Q: The target is an N-acetyltransferase domain-containing protein from Companilactobacillus, and the binder is a 72-residue minibinder.

Target sequence: MLILDENKANTDMNSIERIYKDSFSKSERLPLWLFKSRVKKDFVRLFSIYNESQWVGFTYVIRNKDTALILYLAIDSKFQGQGFGGKALEQLTRTFHKKHICLMIPSSNDNKYRQFYLDHKFEKSNFMLKESNKLYDVMQFGDKLTGMELTEAIDKFNGPILKLRSRTQVIKL

Starting design: GAAAVIAGLIRTATSILRNNPGLSREARREVLEDLADLVGGPEKEAARASEDDADDFDFDVNNYRFPPHDPK

Modelled complex:
């Protein structure tokens, strides 16, 4: 049985940090100090992922009002290929069943992760997100998410200081 | 390093407060609380960082962007 465990995430932080750096490129991830600083806020939920007693990964979720934005979902490379990512995603949809659940993936044509989310009942939304010069598809589960709801969640995470530097733009299709 | 990151965060927060004198007391408090949270992170992380983590402090607040979900 795969379990999302928020209470164990602080205990598991060294393992989380290791796979965070291994799974996400430096240019595409938060600096670790910022990652850890935001975990302390009530709008961030950090979960360890366990298969029975075995730690296999983590997920990092931003909450704002009715929005749950999955920022990171990572399975340790030695446990990949066993369906744990899909099972974790199913547990996330149960944990946040009353939310508009979403995430952003690069919009490149060869993004294999798009099919993974489609296979787990996520849908491509009718808008995209632009950050810097890069475009991202928004994948959503549950009730329809608006671009404003997504940008409000991002703004909440950024806070008043970083919000002024990050210019996230909704692109209607 | 961490000192440069902290200085940039303080400078940015100071600029917000100077350039927005009409902010409510609560909005100004939110800026200061966010600053305190942000400044504490680099200081604590620098105290425990290894050489592998040195690049996490090559951060300029003026170049911050919200990251996407980066596939594993």

How does this design sit on the target?

A: Two binder helices gather around target I161 and W33. A long loop follows, laying binder F57 and F59 against that tryptophan and setting binder F66 among hydrophobic side chains. All structures and outcomes here are predictions, with no experiment behind them.

Q: Binder P71 rests against target Y113. What does P71→N do?

A: Predicted affinity is about the same. The new residue's backbone hydrogen-bonds to target Y117, while binder H69 loses its bonds to target Y117 and M104, possibly an even trade. The starting design remains the parent, the best design so far and the basis for new variants.

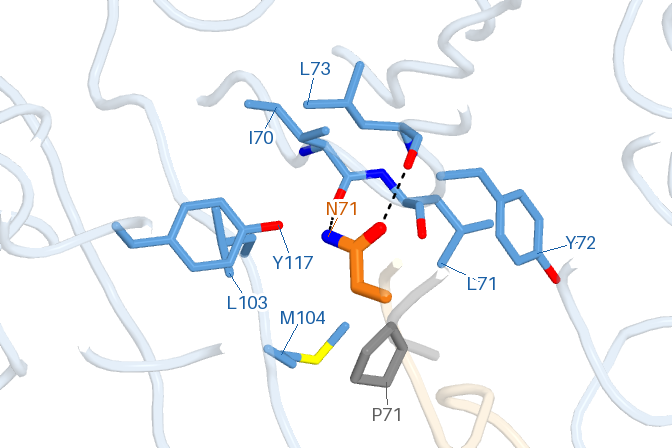
Binder P71→N near target M104 and Y117, with the old side chain gray, the new one orange and target residues blue. Here and below, any dashes link polar atoms that lie close in one sampled model; the text goes by what most predictions agree on, which may be fewer bonds.

Q: What about L38→F + E45→K? Binder L38 touches target I161 and L162, while binder E45 touches target L32 and W33 and forms a salt bridge with K36.

A: Predicted affinity is lower. The phenylalanine reaches further, adding target W33, L34 and R38, but the lysine finds no lasting contact. Reversing the charge beside target K36 may be costly, though the replacements cannot be judged separately.

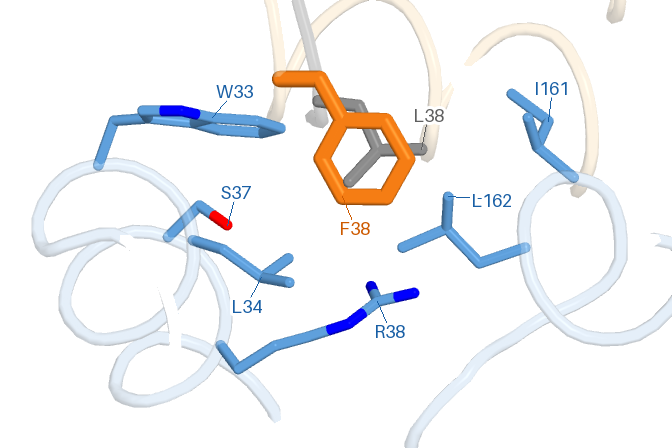
Binder L38→F among target W33, L34, R38, I161 and L162.

Q: Binder R65 lies against target E131, near the positive K134. How does R65→T fare?

A: There is no clear change in predicted affinity. Threonine still touches target E131, so the long side chain seems dispensable in this parent.

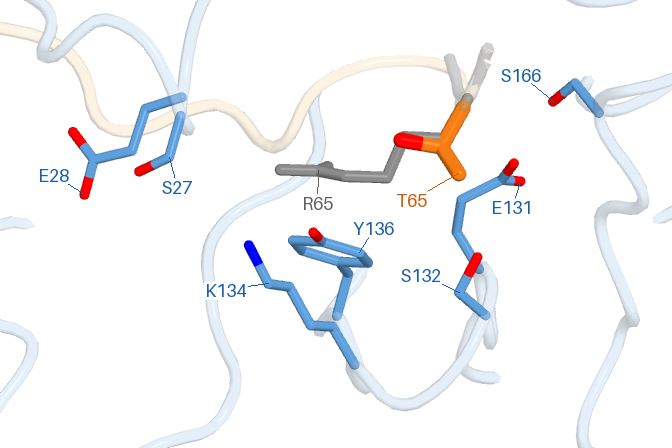
Binder R65→T near target E131, S132 and K134.

Q: And S15→E + P42→V? Binder S15 has no regular partner, and binder P42 touches target W33.

A: Predicted affinity is much higher, and this variant becomes the parent. The glutamate forms a salt bridge with target R165. Valine stays on target W33, which binder L38 now reaches too. The charge pair may help, as may removing a proline from the second helix, but neither can be credited alone.

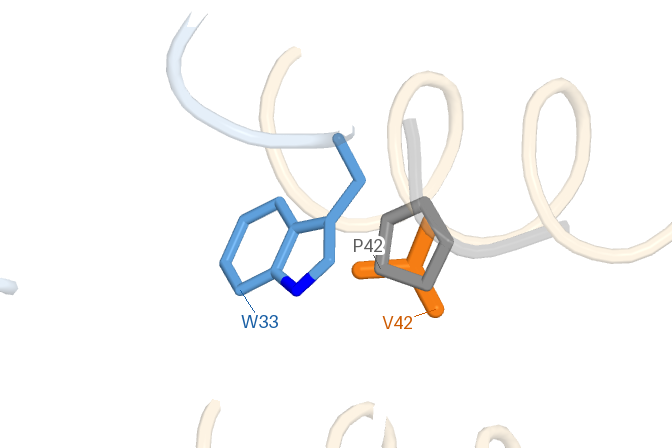
Binder P42→V beside target W33.

Q: In the loop, binder N62 hydrogen-bonds to target R165. What comes of N62→E?

A: It gives higher predicted affinity and is carried forward. The glutamate only grazes target R165, so its own contacts do not explain the gain. The loop may settle differently: the backbone of binder F66 now hydrogen-bonds to target T168.

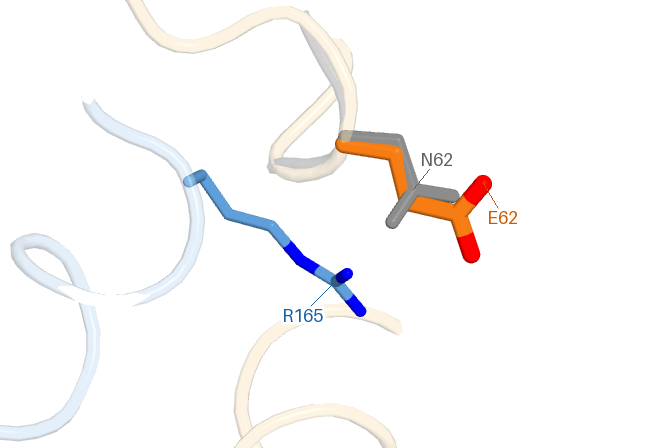
Binder N62→E beside target R165.

Q: What does E45→Q do, at the binder position that pairs with target K36?

A: Predicted affinity holds level, and the parent stays. Glutamine hydrogen-bonds to target K36 and still touches W33, suggesting that a neutral polar partner is enough.

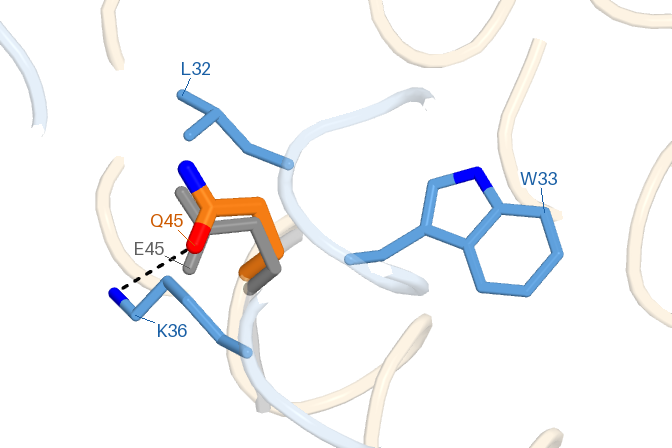
Binder E45→Q with target L32, W33 and K36.

Q: Binder F59 touches target P31 and W33. In this parent, binder R65 has a salt bridge to target E131 and a hydrogen bond to S132. What about F59→Y + R65→N?

A: This pair lowers predicted affinity. Tyrosine keeps target P31 but leaves W33, and asparagine touches target E131 without either polar bond. Either loss could be responsible.

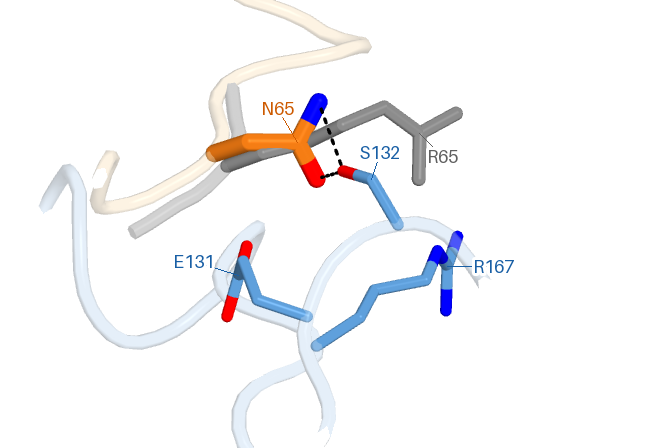
Binder R65→N near target E131, S132 and R167.

Q: Binder P67 sits against target M104 and Y136. How does P67→R compare?

A: Its predicted affinity is lower. Arginine lies against target E28 instead, and neighbouring binder F66 loses target L69, M104 and the bond to T168. Proline's ring restricts the backbone and probably helps hold this stretch in place.

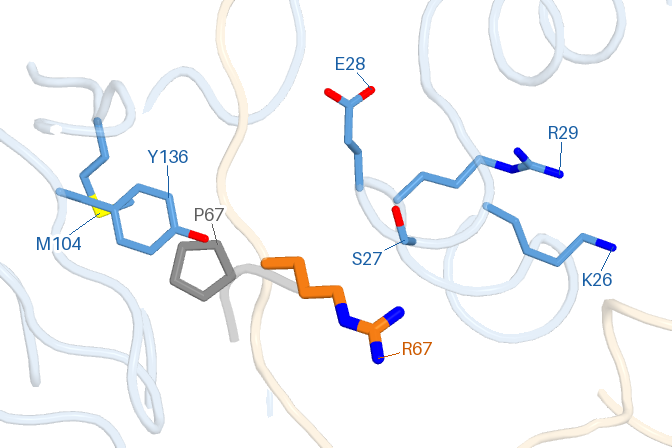
Binder P67→R with target E28, M104 and Y136.

Q: Take E62→L + R65→S, where the binder's glutamate grazes target R165 and its arginine bonds to target E131 and S132. What happens?

A: Predicted affinity falls below the parent's. Leucine settles against target R165, but serine hardly reaches E131 or S132. Losing the arginine's bonds is a plausible cause, although leucine may contribute.

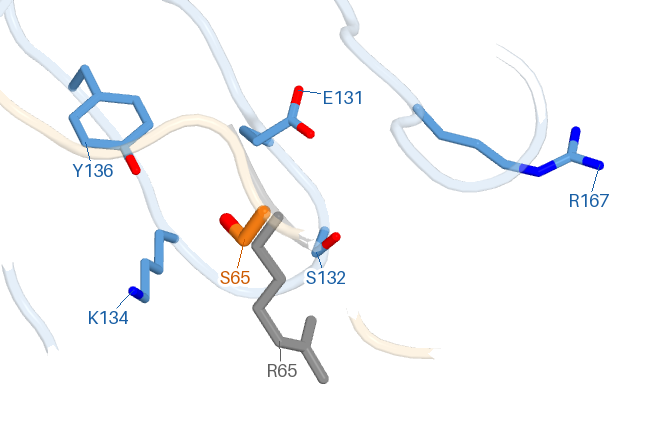
Binder R65→S near target E131 and S132.

Q: What of E45→Q + P67→R, replacing the binder's partner for target K36 and its proline on target M104 and Y136?

A: The result is lower predicted affinity. Glutamine hydrogen-bonds to target K36, while arginine makes only glancing contacts and binder F66 again loses part of its pocket. The single replacements point to P67→R as the cause.

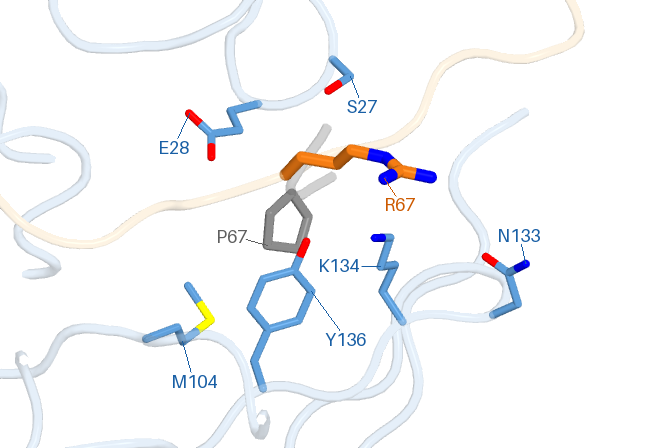
Binder P67→R near target S27, E28, M104, K134 and Y136.

Q: And E45→Q + R65→T, at the binder's salt bridges to target K36 and E131?

A: Together they lower predicted affinity. Glutamine again bonds to target K36, but threonine merely touches E131. Each was tolerated alone, yet R65→T was made in an earlier parent whose arginine lacked the bonds to target E131 and S132. It probably has more to lose now.

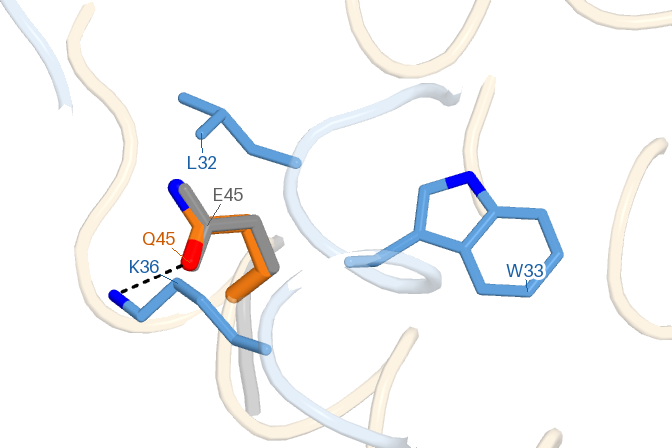
Binder E45→Q beside target L32, W33 and K36.

Q: In the first helix, binder T12 touches target I161, L164 and R165, hydrogen-bonding to that arginine. What does T12→I do?

A: It leaves predicted affinity much as it is, and is not kept. Isoleucine touches the same residues without the hydrogen bond, so added nonpolar surface may compensate.

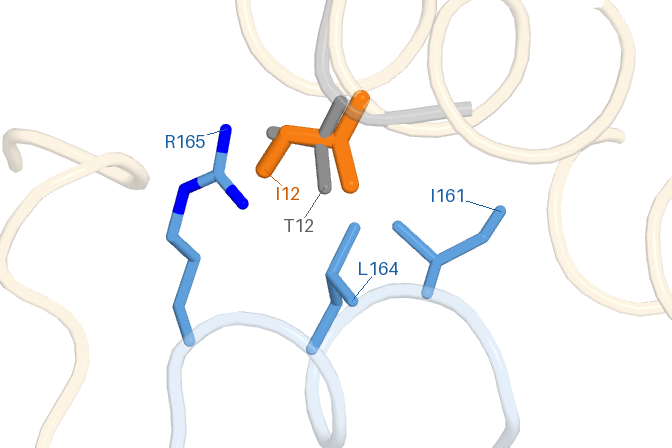
Binder T12→I against target I161, L164 and R165.

Q: Binder F66 is surrounded by target I62, L69, L71, M104, I154 and F157. How about F66→L?

A: Predicted affinity is lower with leucine. It no longer reaches target I62 or L69, and binder P67 slips off target M104 and Y136. The smaller side chain likely underfills the pocket.

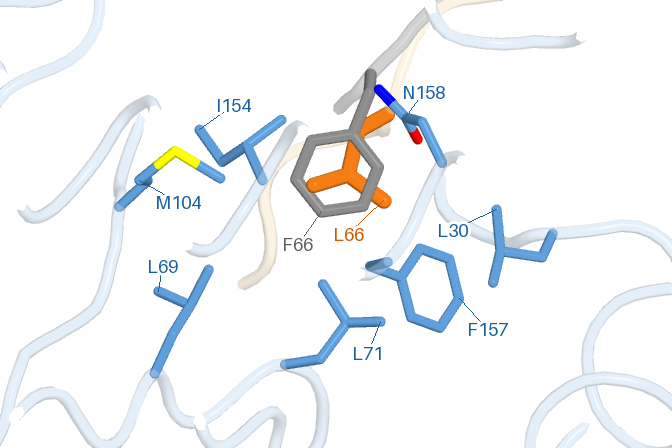
Binder F66→L among target L69, L71, M104, I154 and F157.

Q: Binder V31 touches target P160, and binder P67 touches target M104 and Y136. What follows from V31→K + P67→T?

A: Predicted affinity is far lower. Lysine still touches target P160, but threonine shifts to target E28. Binder A13 loses target I161, and binder R65 loses its salt bridge. Both helices and loop seem disturbed, and each replacement's share is unknown.

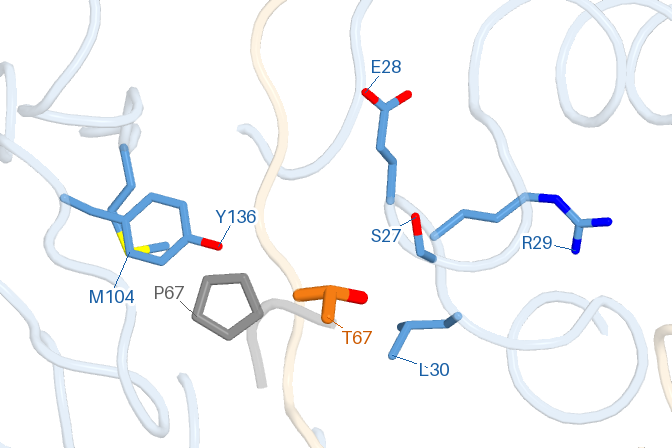
Binder P67→T with target E28, M104 and Y136.

Q: What about I16→T + P67→W? That changes the same proline along with binder I16, which lies on target I161 and L164.

A: This variant has lower predicted affinity. Threonine only skims the patch. Tryptophan keeps target M104 and Y136 and adds L71, but binder F66 loses target M104 and T168. Thinner helix packing or crowding in the loop could explain it.

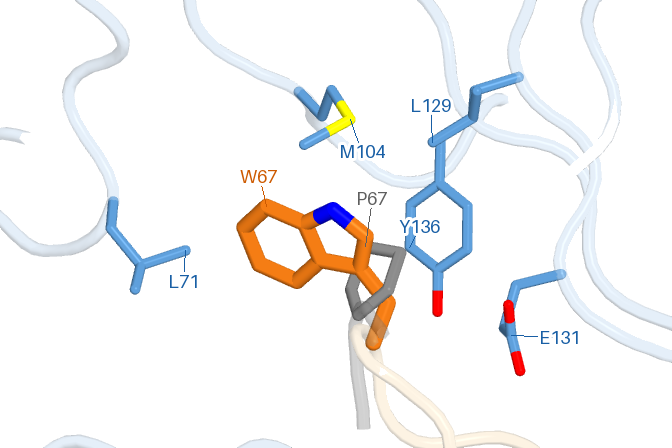
Binder P67→W near target L71, M104 and Y136.

Q: Binder V42 rests on target W33. How does V42→F fare?

A: Predicted affinity drops. Phenylalanine also touches target W33, but binder V5 loses its contact there and binder D56 loses a hydrogen bond to the tryptophan's backbone. The larger ring may displace its neighbours.

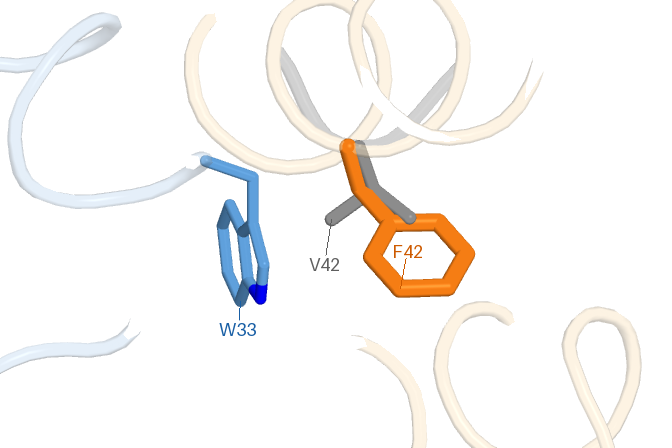
Binder V42→F beside target W33.

Q: Binder K72 has no persistent target contact in this parent. What does K72→R do?

A: Predicted affinity is essentially unchanged, so the parent stays. Arginine finds no partner either, which probably explains the indifference.

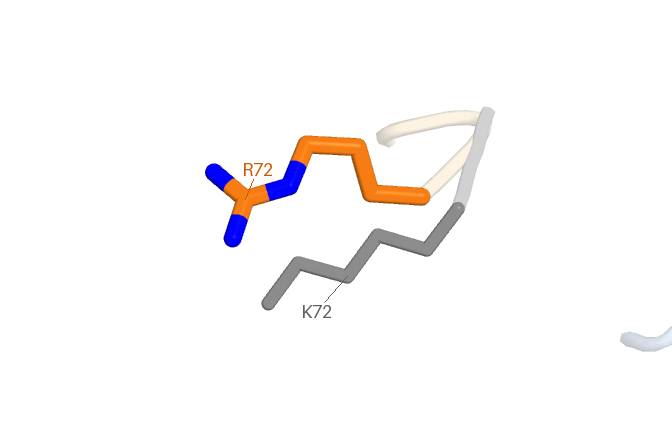
Binder K72→R, with no target residue close enough to draw.

Q: Binder V5 touches target W33. What about V5→I?

A: The variant roughly matches the parent in predicted affinity and is not kept. Isoleucine stays on target W33, while binder D56 trades contacts with target P31 and L32 for salt bridges to K21 and R29, apparently with no net benefit.

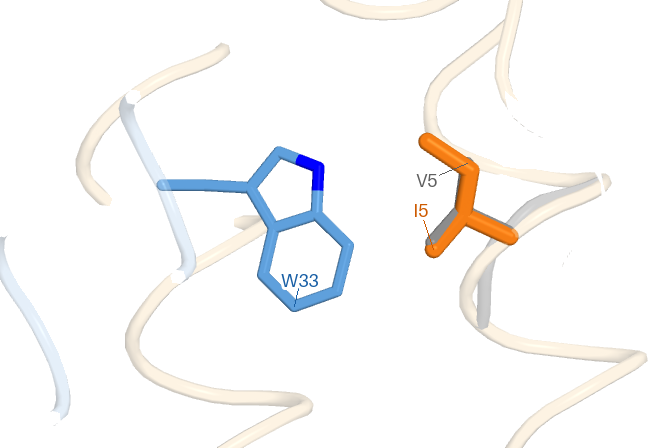
Binder V5→I beside target W33.

Q: Which design is best overall?

A: The one carrying S15→E + P42→V + N62→E, with a confidently modelled interface and much higher predicted affinity than the start.

Its sequence: GAAAVIAGLIRTATEILRNNPGLSREARREVLEDLADLVGGVEKEAARASEDDADDFDFDVENYRFPPHDPK

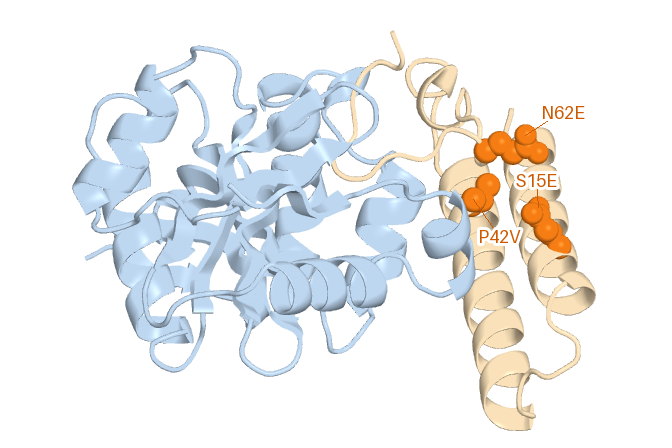
The whole final complex, with the target pale blue, the binder pale orange and the side chains that differ from the start as orange spheres.

Q: What does this target want from a binder?

A: The predictions favor nonpolar cover for the patch around target I161, supplied by binder I16, V31, L35 and L38, with glutamates at binder positions 15 and 62 near target R165. Target W33 is enclosed by binder V5, V42, F57 and F59. Valine suits position 42 better than phenylalanine, though its gain over proline is seen only together with S15→E. Binder position 45 can offer target K36 either glutamate or glutamine.

In the binder's loop, the predictions favor R65 where it can bond to target E131 and S132, an aromatic F66 filling the hydrophobic pocket, and a rigid P67 beside it. They argue against shrinking F66, replacing P67 or crowding position 42 and, less certainly because the evidence comes from paired replacements, against shortening R65 or placing lysine at binder position 31 or 45.